# A helical minibinder against a recombinase catalytic domain

The starting design is an 80-residue helical minibinder resting on a largely hydrophobic surface of its target, a resolvase/invertase-type recombinase catalytic domain-containing protein from Eubacteriales.

Target: MKNSIKQQGNRVWIYCRVDCLDDMALKFQQEQMAEYARKQGWEVIGITAEQESGLDFNRKGLKEIMEAVKAERVDIVLAKSVCRIGRDVYKTMECVEWMNRYGVKLISADNGEVDFKPANDIIGFMMTV

Starting design: MEYINRFIRRLGPRGRRRAIVLFGTYFLYQNGISIEDYLDEIYDLFSERDADELIDAVRNGDYRRLLRAMKRIIREIANA

The predicted pose of the binder on its target:
């Protein structure tokens, strides 16, 4: 358990996605994420598993998670990898930023906590052009 | 994100798409996310030279090369 004195939340919503009908692949992904959450000592409060295109950001599973985030029921969204959220890089980045505004972190089992922190050199350069 | 959004607001439609994918590429680098699922987007919006440089820099974890390529491309986008 890795709780901090600063009240880091441990309520996790697991998100799983495959592009096509493959019940075994989807089940395996769910089992992997449940095991990951168990090892972290996190409380799994929801699981969304769907067979949808990673290019469709209006899919039912994402809407379900967005509703849970807005309702302040979740502290962490857990996925195997960032591409489970989507295959459009910028829309995935926007989704992460949106979750962060509600105090929700995206954690990827493959990559750890997912964040966006532009380099100061790039920020400074953009201001000159 | 505010500085990026202000930059993007100054651009026309193609410039916005290029900037969006450019900063998305940096997002992938920063988080150690494989670029392999996103190659088509990069080649669709950048010259072969620029796409190759971005992709190679990310694949090799070459921060200096990535920054140089990004600054060059940002200037091109801003001047278009």
């Amino acid at each position: 358990m890795k709780n901090s004195i600063k009240q880091q939340g441990n309520r996790v919503w697991i998100y799983c996605r495959v592009d096509c009908l493959d019940d075994m692949a989807l089940k395996f992904q769910q089992e992997q994420m449940a095991e990951y959450a168990r090892k972290q000592g996190w409380e799994v409060i929801g699981i969304t598993a769907e067979q949808e295109s990673g290019l469709d950001f209006n899919r039912k599973g994402l809407k379900e998670i967005m509703e849970a985030v807005k309702a302040e029921r979740v502290d962490i969204v857990l996925a195997k990898s960032v591409c489970r959220i989507g295959r459009d890089v910028y829309k995935t980045m926007e989704c992460v930023e949106w979750m962060n505004r509600y105090g929700v972190k995206l954690i990827s089992a493959d990559n750890g906590e997912v964040d966006f922190k532009p380099a100061n050199d790039i920020i400074g350069f953009m201001m000159t052009v | 994100m505010e500085y990026i959004n202000r930059f993007i607001r100054r651009l026309g439609p193609r410039g916005r798409r290029r900037a969006i994918v450019l900063f998305g590429t940096y997002f992938l680098y920063q988080n150690g996310i494989s670029i392999e699922d996103y190659l088509d987007e990069i080649y669709d919006l950048f010259s072969e030279r620029d796409a190759d440089e971005l992709i190679d820099a990310v694949r090799n974890g070459d921060y200096r090369r990535l920054l140089r390529a990004m600054k060059r491309i940002i200037r091109e986008i801003a001047n278009a």

Binder helix 2 lies at the center, with Phe27 against target Met93 and the Val114–Phe116 loop. Helices 1 and 5 flank the target helix that runs from Asp121 to Met127, while binder Ile33 and Tyr38 reach target Val82 and Gly86–Val89. Below, residues numbered up to 80 are the binder's, and higher numbers are the target's.

All structures and binding changes here are computed predictions, not measurements. Each mutant is built on and compared with the parent, the best design so far.

## Helix 1 and the central phenylalanine

The first mutant is Asn5Phe+Phe7Tyr. Asn5 only grazes target Tyr90, and Phe7 rests on Met126. The pair is predicted to be neutral, and the parent stays. Tyr7 keeps Met126 and adds Val129, but Phe5 finds no lasting partner, so its extra hydrophobic surface probably goes unused.

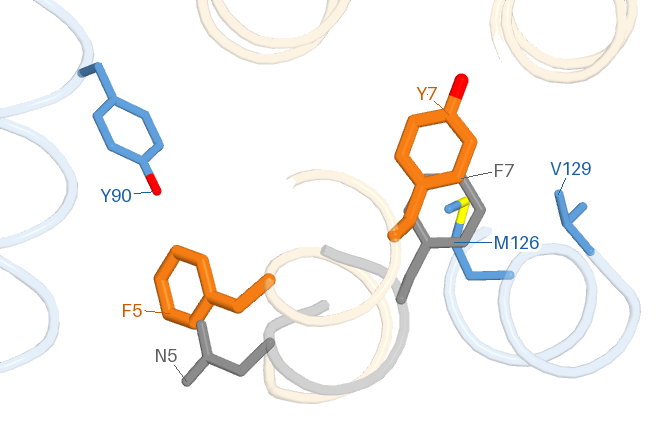
Asn5Phe+Phe7Tyr near target Tyr90, Met126 and Val129, with old side chains gray, new ones orange and target residues blue. These views use one predicted model apiece and draw its polar contacts as dashes; a bond that most other predictions lack is treated as absent in the text.

Phe27Met+Glu41Ile changes the ring that meets target Met93, Val114, Asp115 and Phe116, along with an acid close to the like-charged Asp88. Predicted affinity falls. The mutant cannot be placed reliably, so its contacts are unknown. Losing the ring may outweigh any relief of repulsion, but the two effects cannot be separated.

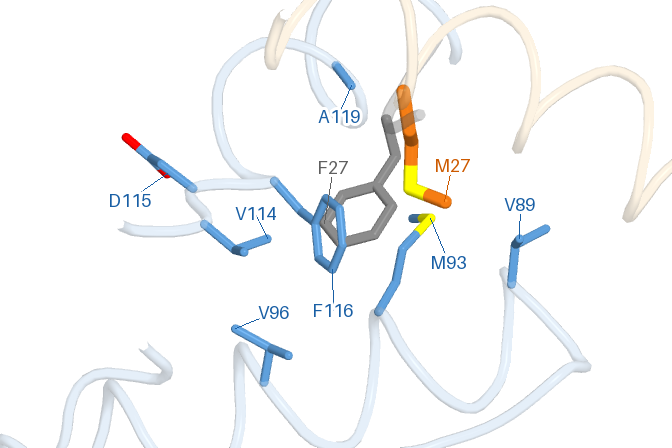
Phe27Met beside target Met93, Val114 and Phe116.

Ile4Phe enlarges a side chain that touches target Phe116 and Met126. Predicted affinity holds level, and the mutation is not kept. The ring makes no consistent contact and binder Arg10 loses its hydrogen bond to Val129, perhaps offset by a new salt bridge from Arg17 to Asp88.

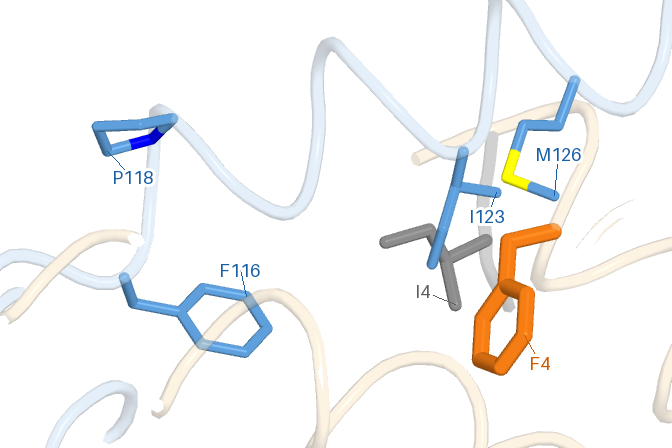
Ile4Phe with target Phe116, Ile123 and Met126.

## Helix 5 and the Tyr38 loop

Tyr63Phe removes the hydroxyl from a residue that just brushes target Ala119. The change is predicted to be neutral and is set aside. Phe63 has no stable contact, suggesting that this position contributes little in this parent.

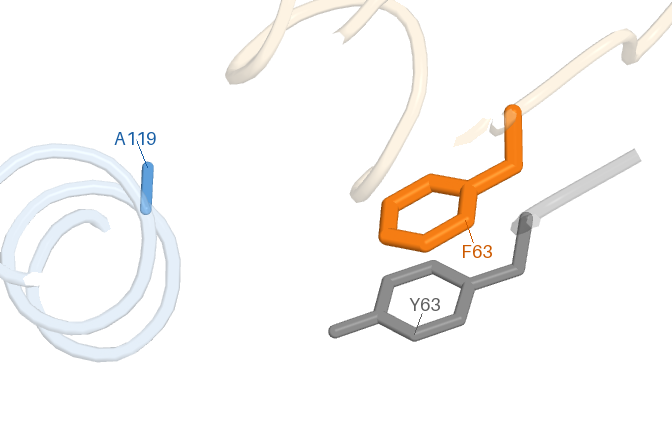
Tyr63Phe near target Ala119.

Tyr63Glu+Arg75Phe alters the same peripheral tyrosine and an arginine lying against target Phe125. Again predicted binding is essentially unchanged, and the parent stands. Neither new residue engages the target steadily; an aromatic placed near Phe125 does not automatically stack on it.

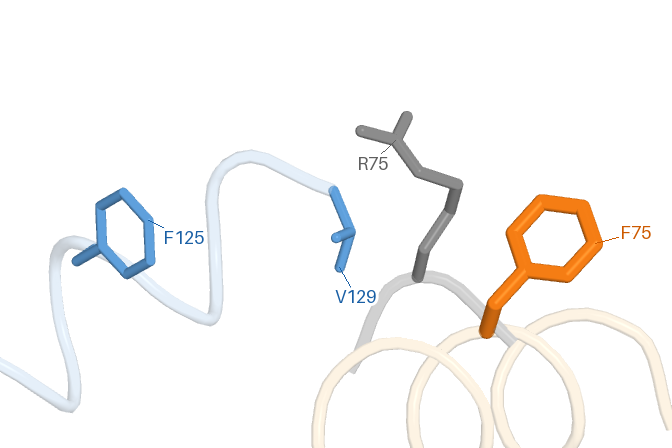
Arg75Phe near target Phe125 and Val129.

In Tyr38Ser+Lys71Ile, the original tyrosine hydrogen-bonds to the backbone of target Gly86 and leans on Arg87 and Val89, while the lysine touches Phe125. The pair is predicted to impair binding, and its pose is uncertain. Serine is probably too short to do the tyrosine's work, though Ile71 may share the blame.

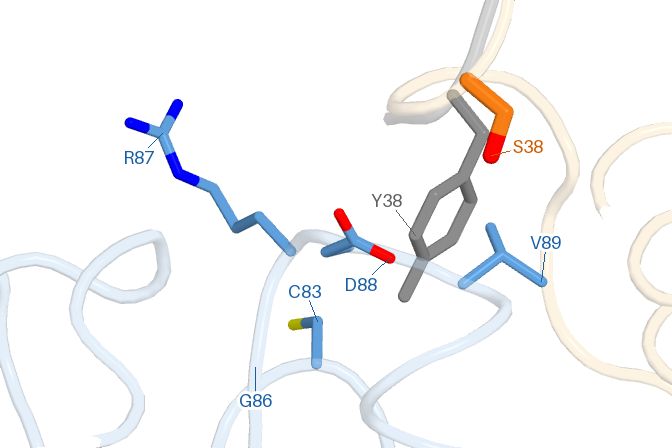
Tyr38Ser, overlaid on the parent's pose, with target Gly86, Arg87 and Val89.

## The Tyr90–Met93 face and its neighbors

Tyr3Leu+Ile20Glu replaces a ring touching target Ile123 and Met127 and a branched side chain touching Tyr90. Predicted affinity rises sharply, and this mutant becomes the parent. Leu3 retains only Met127, and Glu20 still lies against Tyr90. Glutamate may suit a partly exposed site, offering methylenes to the ring and its charge to water, but the contacts do not explain so large a gain or show which mutation supplies it.

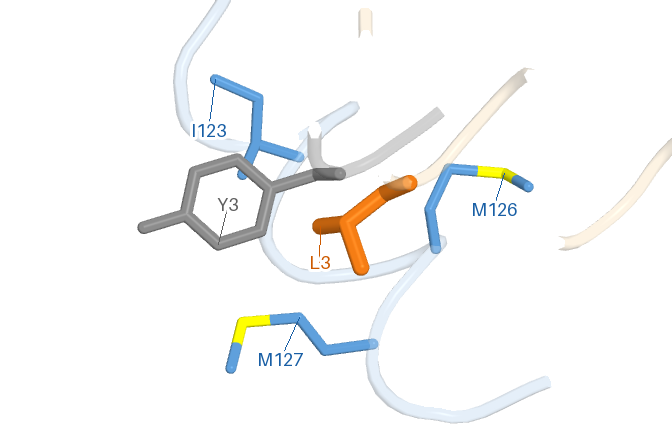
Tyr3Leu with target Ile123, Met126 and Met127.

Phe27Leu+Gln30Lys changes the central ring and a glutamine that touches target Phe116 and Lys117, hydrogen-bonding to the latter's backbone. The combination is predicted to be deleterious. Lys30 forms a salt bridge with Asp121 but lacks that hydrogen bond, and Leu27 touches only Val89 and Met93. Several binder residues let go of Phe116, which an exposed ion pair may not make up for.

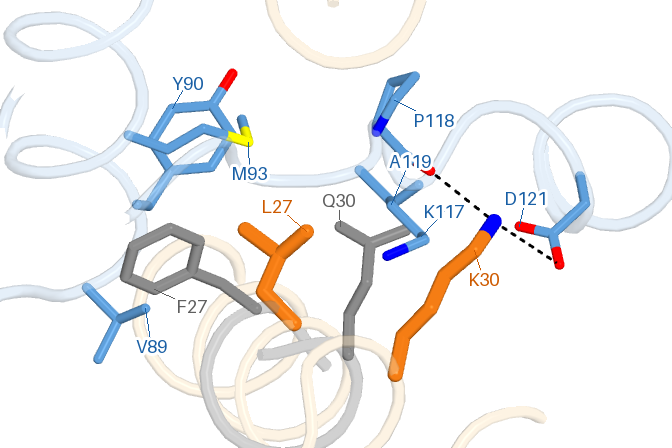
Phe27Leu+Gln30Lys among target Val89, Met93, Lys117 and Asp121.

Arg75Met removes the charge from a side chain resting on target Phe125. The predicted effect is neutral, so arginine stays. Methionine makes the same contact, suggesting that the charge matters little here.

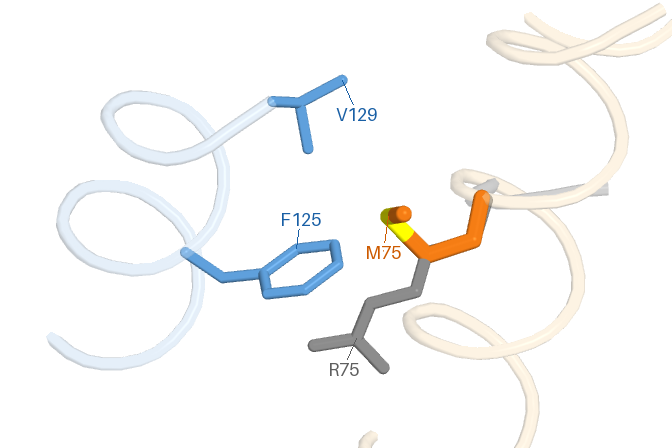
Arg75Met beside target Phe125 and Val129.

Ile8Met+Phe27Met puts methionines in place of an isoleucine on target Tyr90 and the ring spanning Met93 and Val114–Phe116. Predicted affinity falls steeply. Met8 preserves its contact, whereas Met27 keeps Met93 and Phe116 but loses Val114 and Asp115. The likelier cause is that a flexible chain fills this site less well than a broad ring.

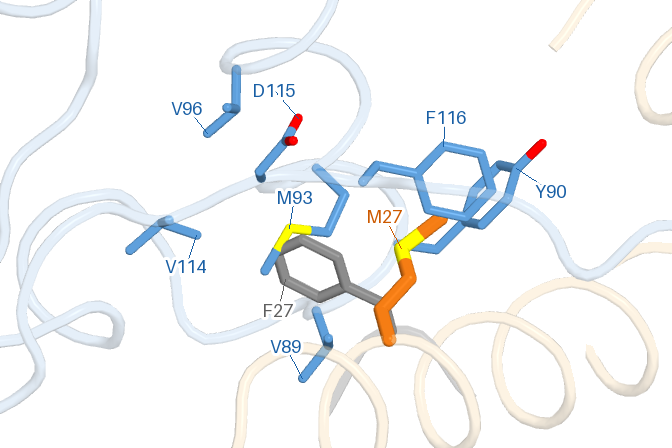
Phe27Met with target Met93, Val114, Asp115 and Phe116.

## Helix 2 and the loop that follows it

Gly32His adds a side chain where the binder's backbone hydrogen-bonds to target Asn111. It is predicted to improve binding greatly, and becomes the new parent. His32 itself hardly meets Asn111. Instead, binder Ile33 gains Val114, Tyr26 gains Ala119 and Ile4 gains Tyr90, while some other helix 1 contacts lapse. The benefit may be indirect, through a change in the loop that reseats the binder.

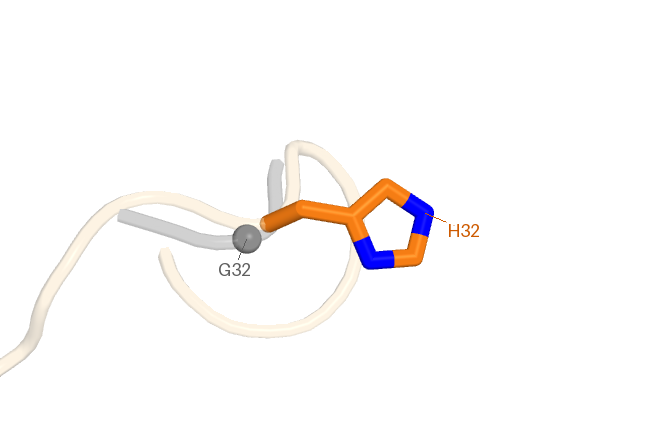
Gly32His, with no target residue near enough to be drawn.

Glu20Asp shortens the acid on target Tyr90 by one methylene. Predicted affinity drops markedly. Asp20 still touches Tyr90, but binder Phe23 no longer does. With the charge unchanged, the loss probably reflects shorter reach or aspartate's poorer fit in a helix.

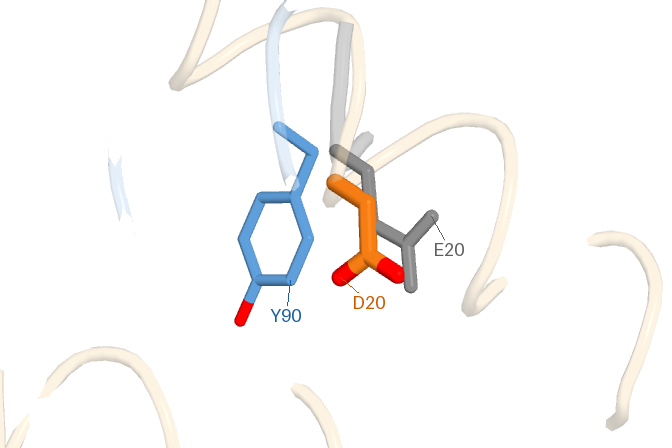
Glu20Asp against target Tyr90.

## Around the target's Asp121–Met127 helix

Leu67Val+Ile74Val trims two side chains that touch target Ile122 and Phe125, respectively. The pair is predicted to be neutral and is not carried forward. Both valines keep those partners, so this edge seems to tolerate smaller hydrophobic residues.

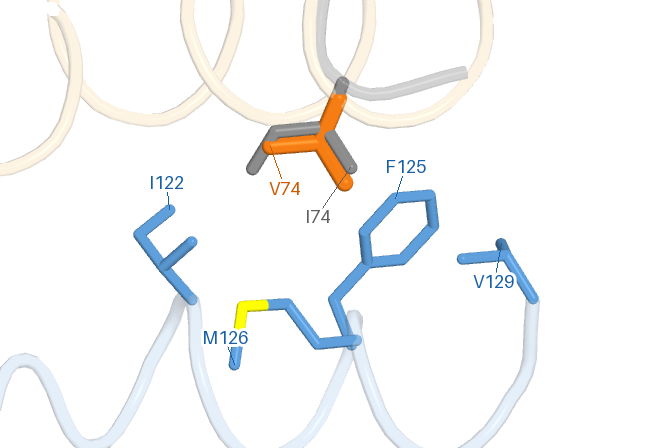
Ile74Val near target Ile122, Phe125 and Met126.

Next comes Ile4Phe+Lys71Arg. In this parent Ile4 touches target Tyr90 and Ile123, and Lys71 lies on Phe125. Predicted affinity rises, and the mutant takes over as parent. Phe4 holds both partners and adds Met126, while Arg71 stays on Phe125. Ile4Phe was neutral in the starting design, so the ring may now be better placed to bridge the two target helices. The gain could also come from arginine, whose flat charged group suits aromatic rings.

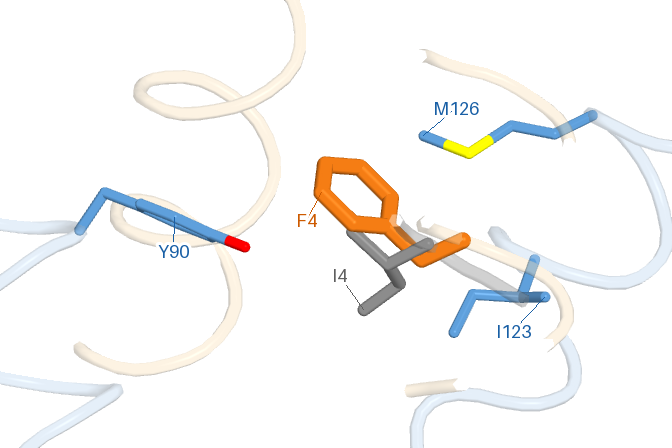
Ile4Phe among target Tyr90, Ile123 and Met126.

Phe27Leu+Ile74Met replaces the central ring, now on target Met93, Val96 and Val114, and an isoleucine on Phe125 and Met126. The pair is predicted to be strongly deleterious. Leu27 touches Val89, Met93 and Phe116 but misses Val96 and Val114, and Met74 loses Phe125. Either could hurt, though the result fits the earlier losses involving position 27.

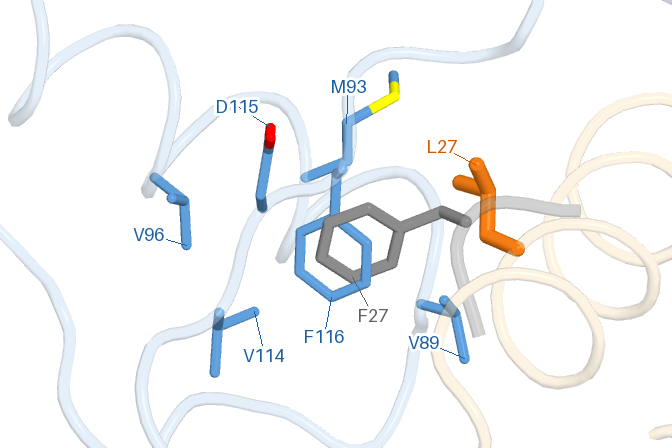
Phe27Leu with target Val89, Met93, Val96 and Val114.

Arg10Leu+Arg75Val removes two arginines, the first hydrogen-bonded to the backbone of target Val129 and the second resting on Phe125. Predicted affinity falls a long way. Leu10 has no lasting contact, and Val75 trades Phe125 for Val129. Because position 75 accepted other uncharged residues, Arg10 is a suspect. Its hydrogen bond has lapsed before without a predicted cost, however, and a β-branched valine could unsettle helix 5.

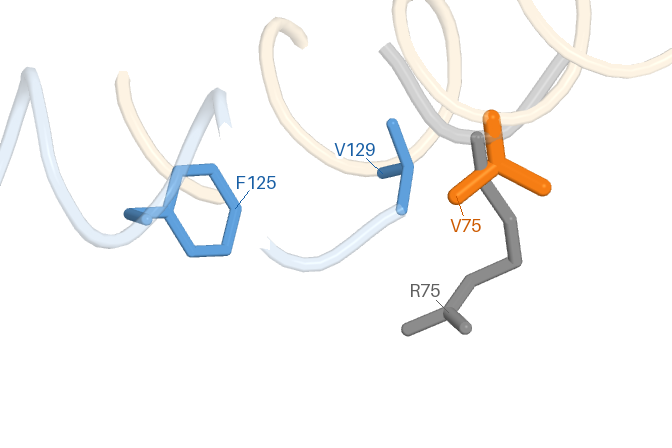
Arg75Val near target Phe125 and Val129.

## The target's Val114 loop and its surroundings

Ile33Leu+Tyr63Glu changes an isoleucine on target Val82 and Val114 and a tyrosine that now hydrogen-bonds to Asp121. These mutations are predicted to impair binding. Leu33 keeps its partners and adds Asn111, but Glu63 makes no steady contact, and binder Tyr26 also loses Asp121. Glutamate was tolerated when Tyr63 had no such bond; here it may cost a useful donor and repel the target's acid.

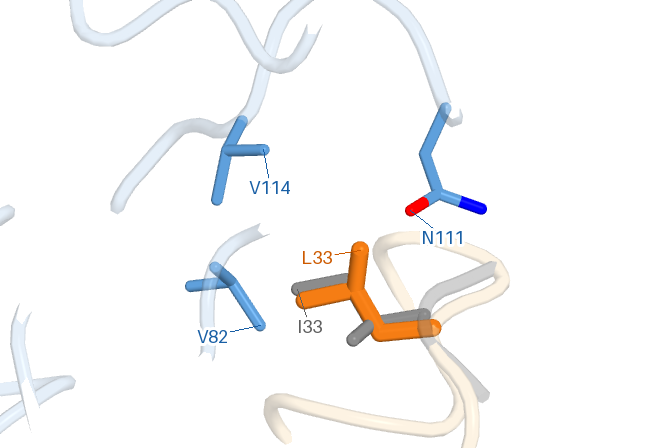
Ile33Leu beside target Val82, Asn111 and Val114.

Glu20Asp+Phe27Leu shrinks both the acid on target Tyr90 and the ring on Met93, Val96 and Val114. Predicted binding is heavily impaired, and no trustworthy pose emerges. Glu20Asp alone was already costly in the prediction, so this mutant says little about leucine's share.

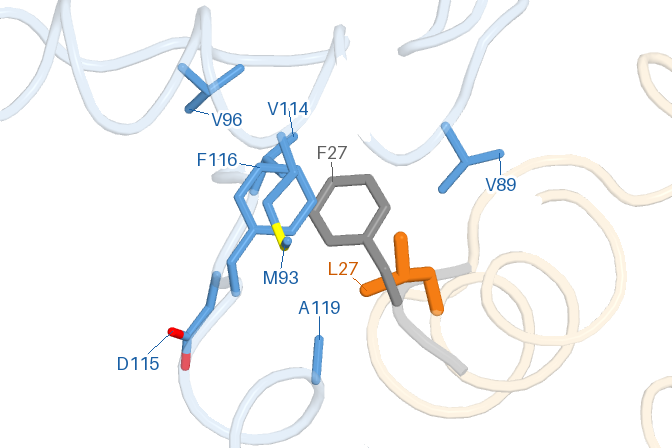
Phe27Leu near target Met93, Val96 and Val114.

## What this target wants

The best design is the Ile4Phe+Lys71Arg mutant, which also inherits Tyr3Leu, Ile20Glu and Gly32His. Its interface is modelled with confidence, and its predicted affinity is far above that of the starting design.

Final design: MELFNRFIRRLGPRGRRRAEVLFGTYFLYQNHISIEDYLDEIYDLFSERDADELIDAVRNGDYRRLLRAMRRIIREIANA

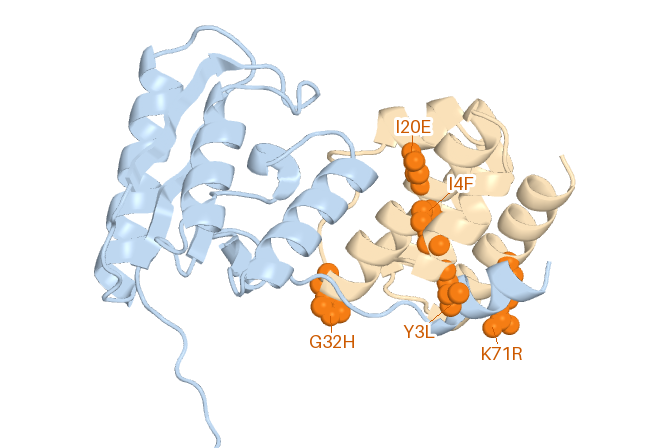
The final complex, with the target pale blue, the binder pale orange and side chains that differ from the start as orange spheres.

The predictions favor an aromatic center: binder Phe27 against target Met93, Val96 and Val114, with Phe23 and Phe4 covering Tyr90 and Ile123. Every mutant replacing Phe27 with leucine or methionine loses predicted affinity, although each carries a second mutation. Single mutations give the cleanest preferences, glutamate over aspartate at position 20 and histidine over glycine at 32.

Around that center, the predictions favor keeping hydrogen-bond donors: binder Tyr26 and Tyr63 for target Asp121, and Arg10, Asn31 and Tyr38 for the target backbone, though none is isolated as essential. Helix 5 is more forgiving, accepting valines at 67 and 74 and methionine at 75 along target Ile122 and Phe125.

The changes to avoid, by these predictions, are shrinking positions 20 and 27, stripping donors from the rim, and placing an acid next to target Asp121.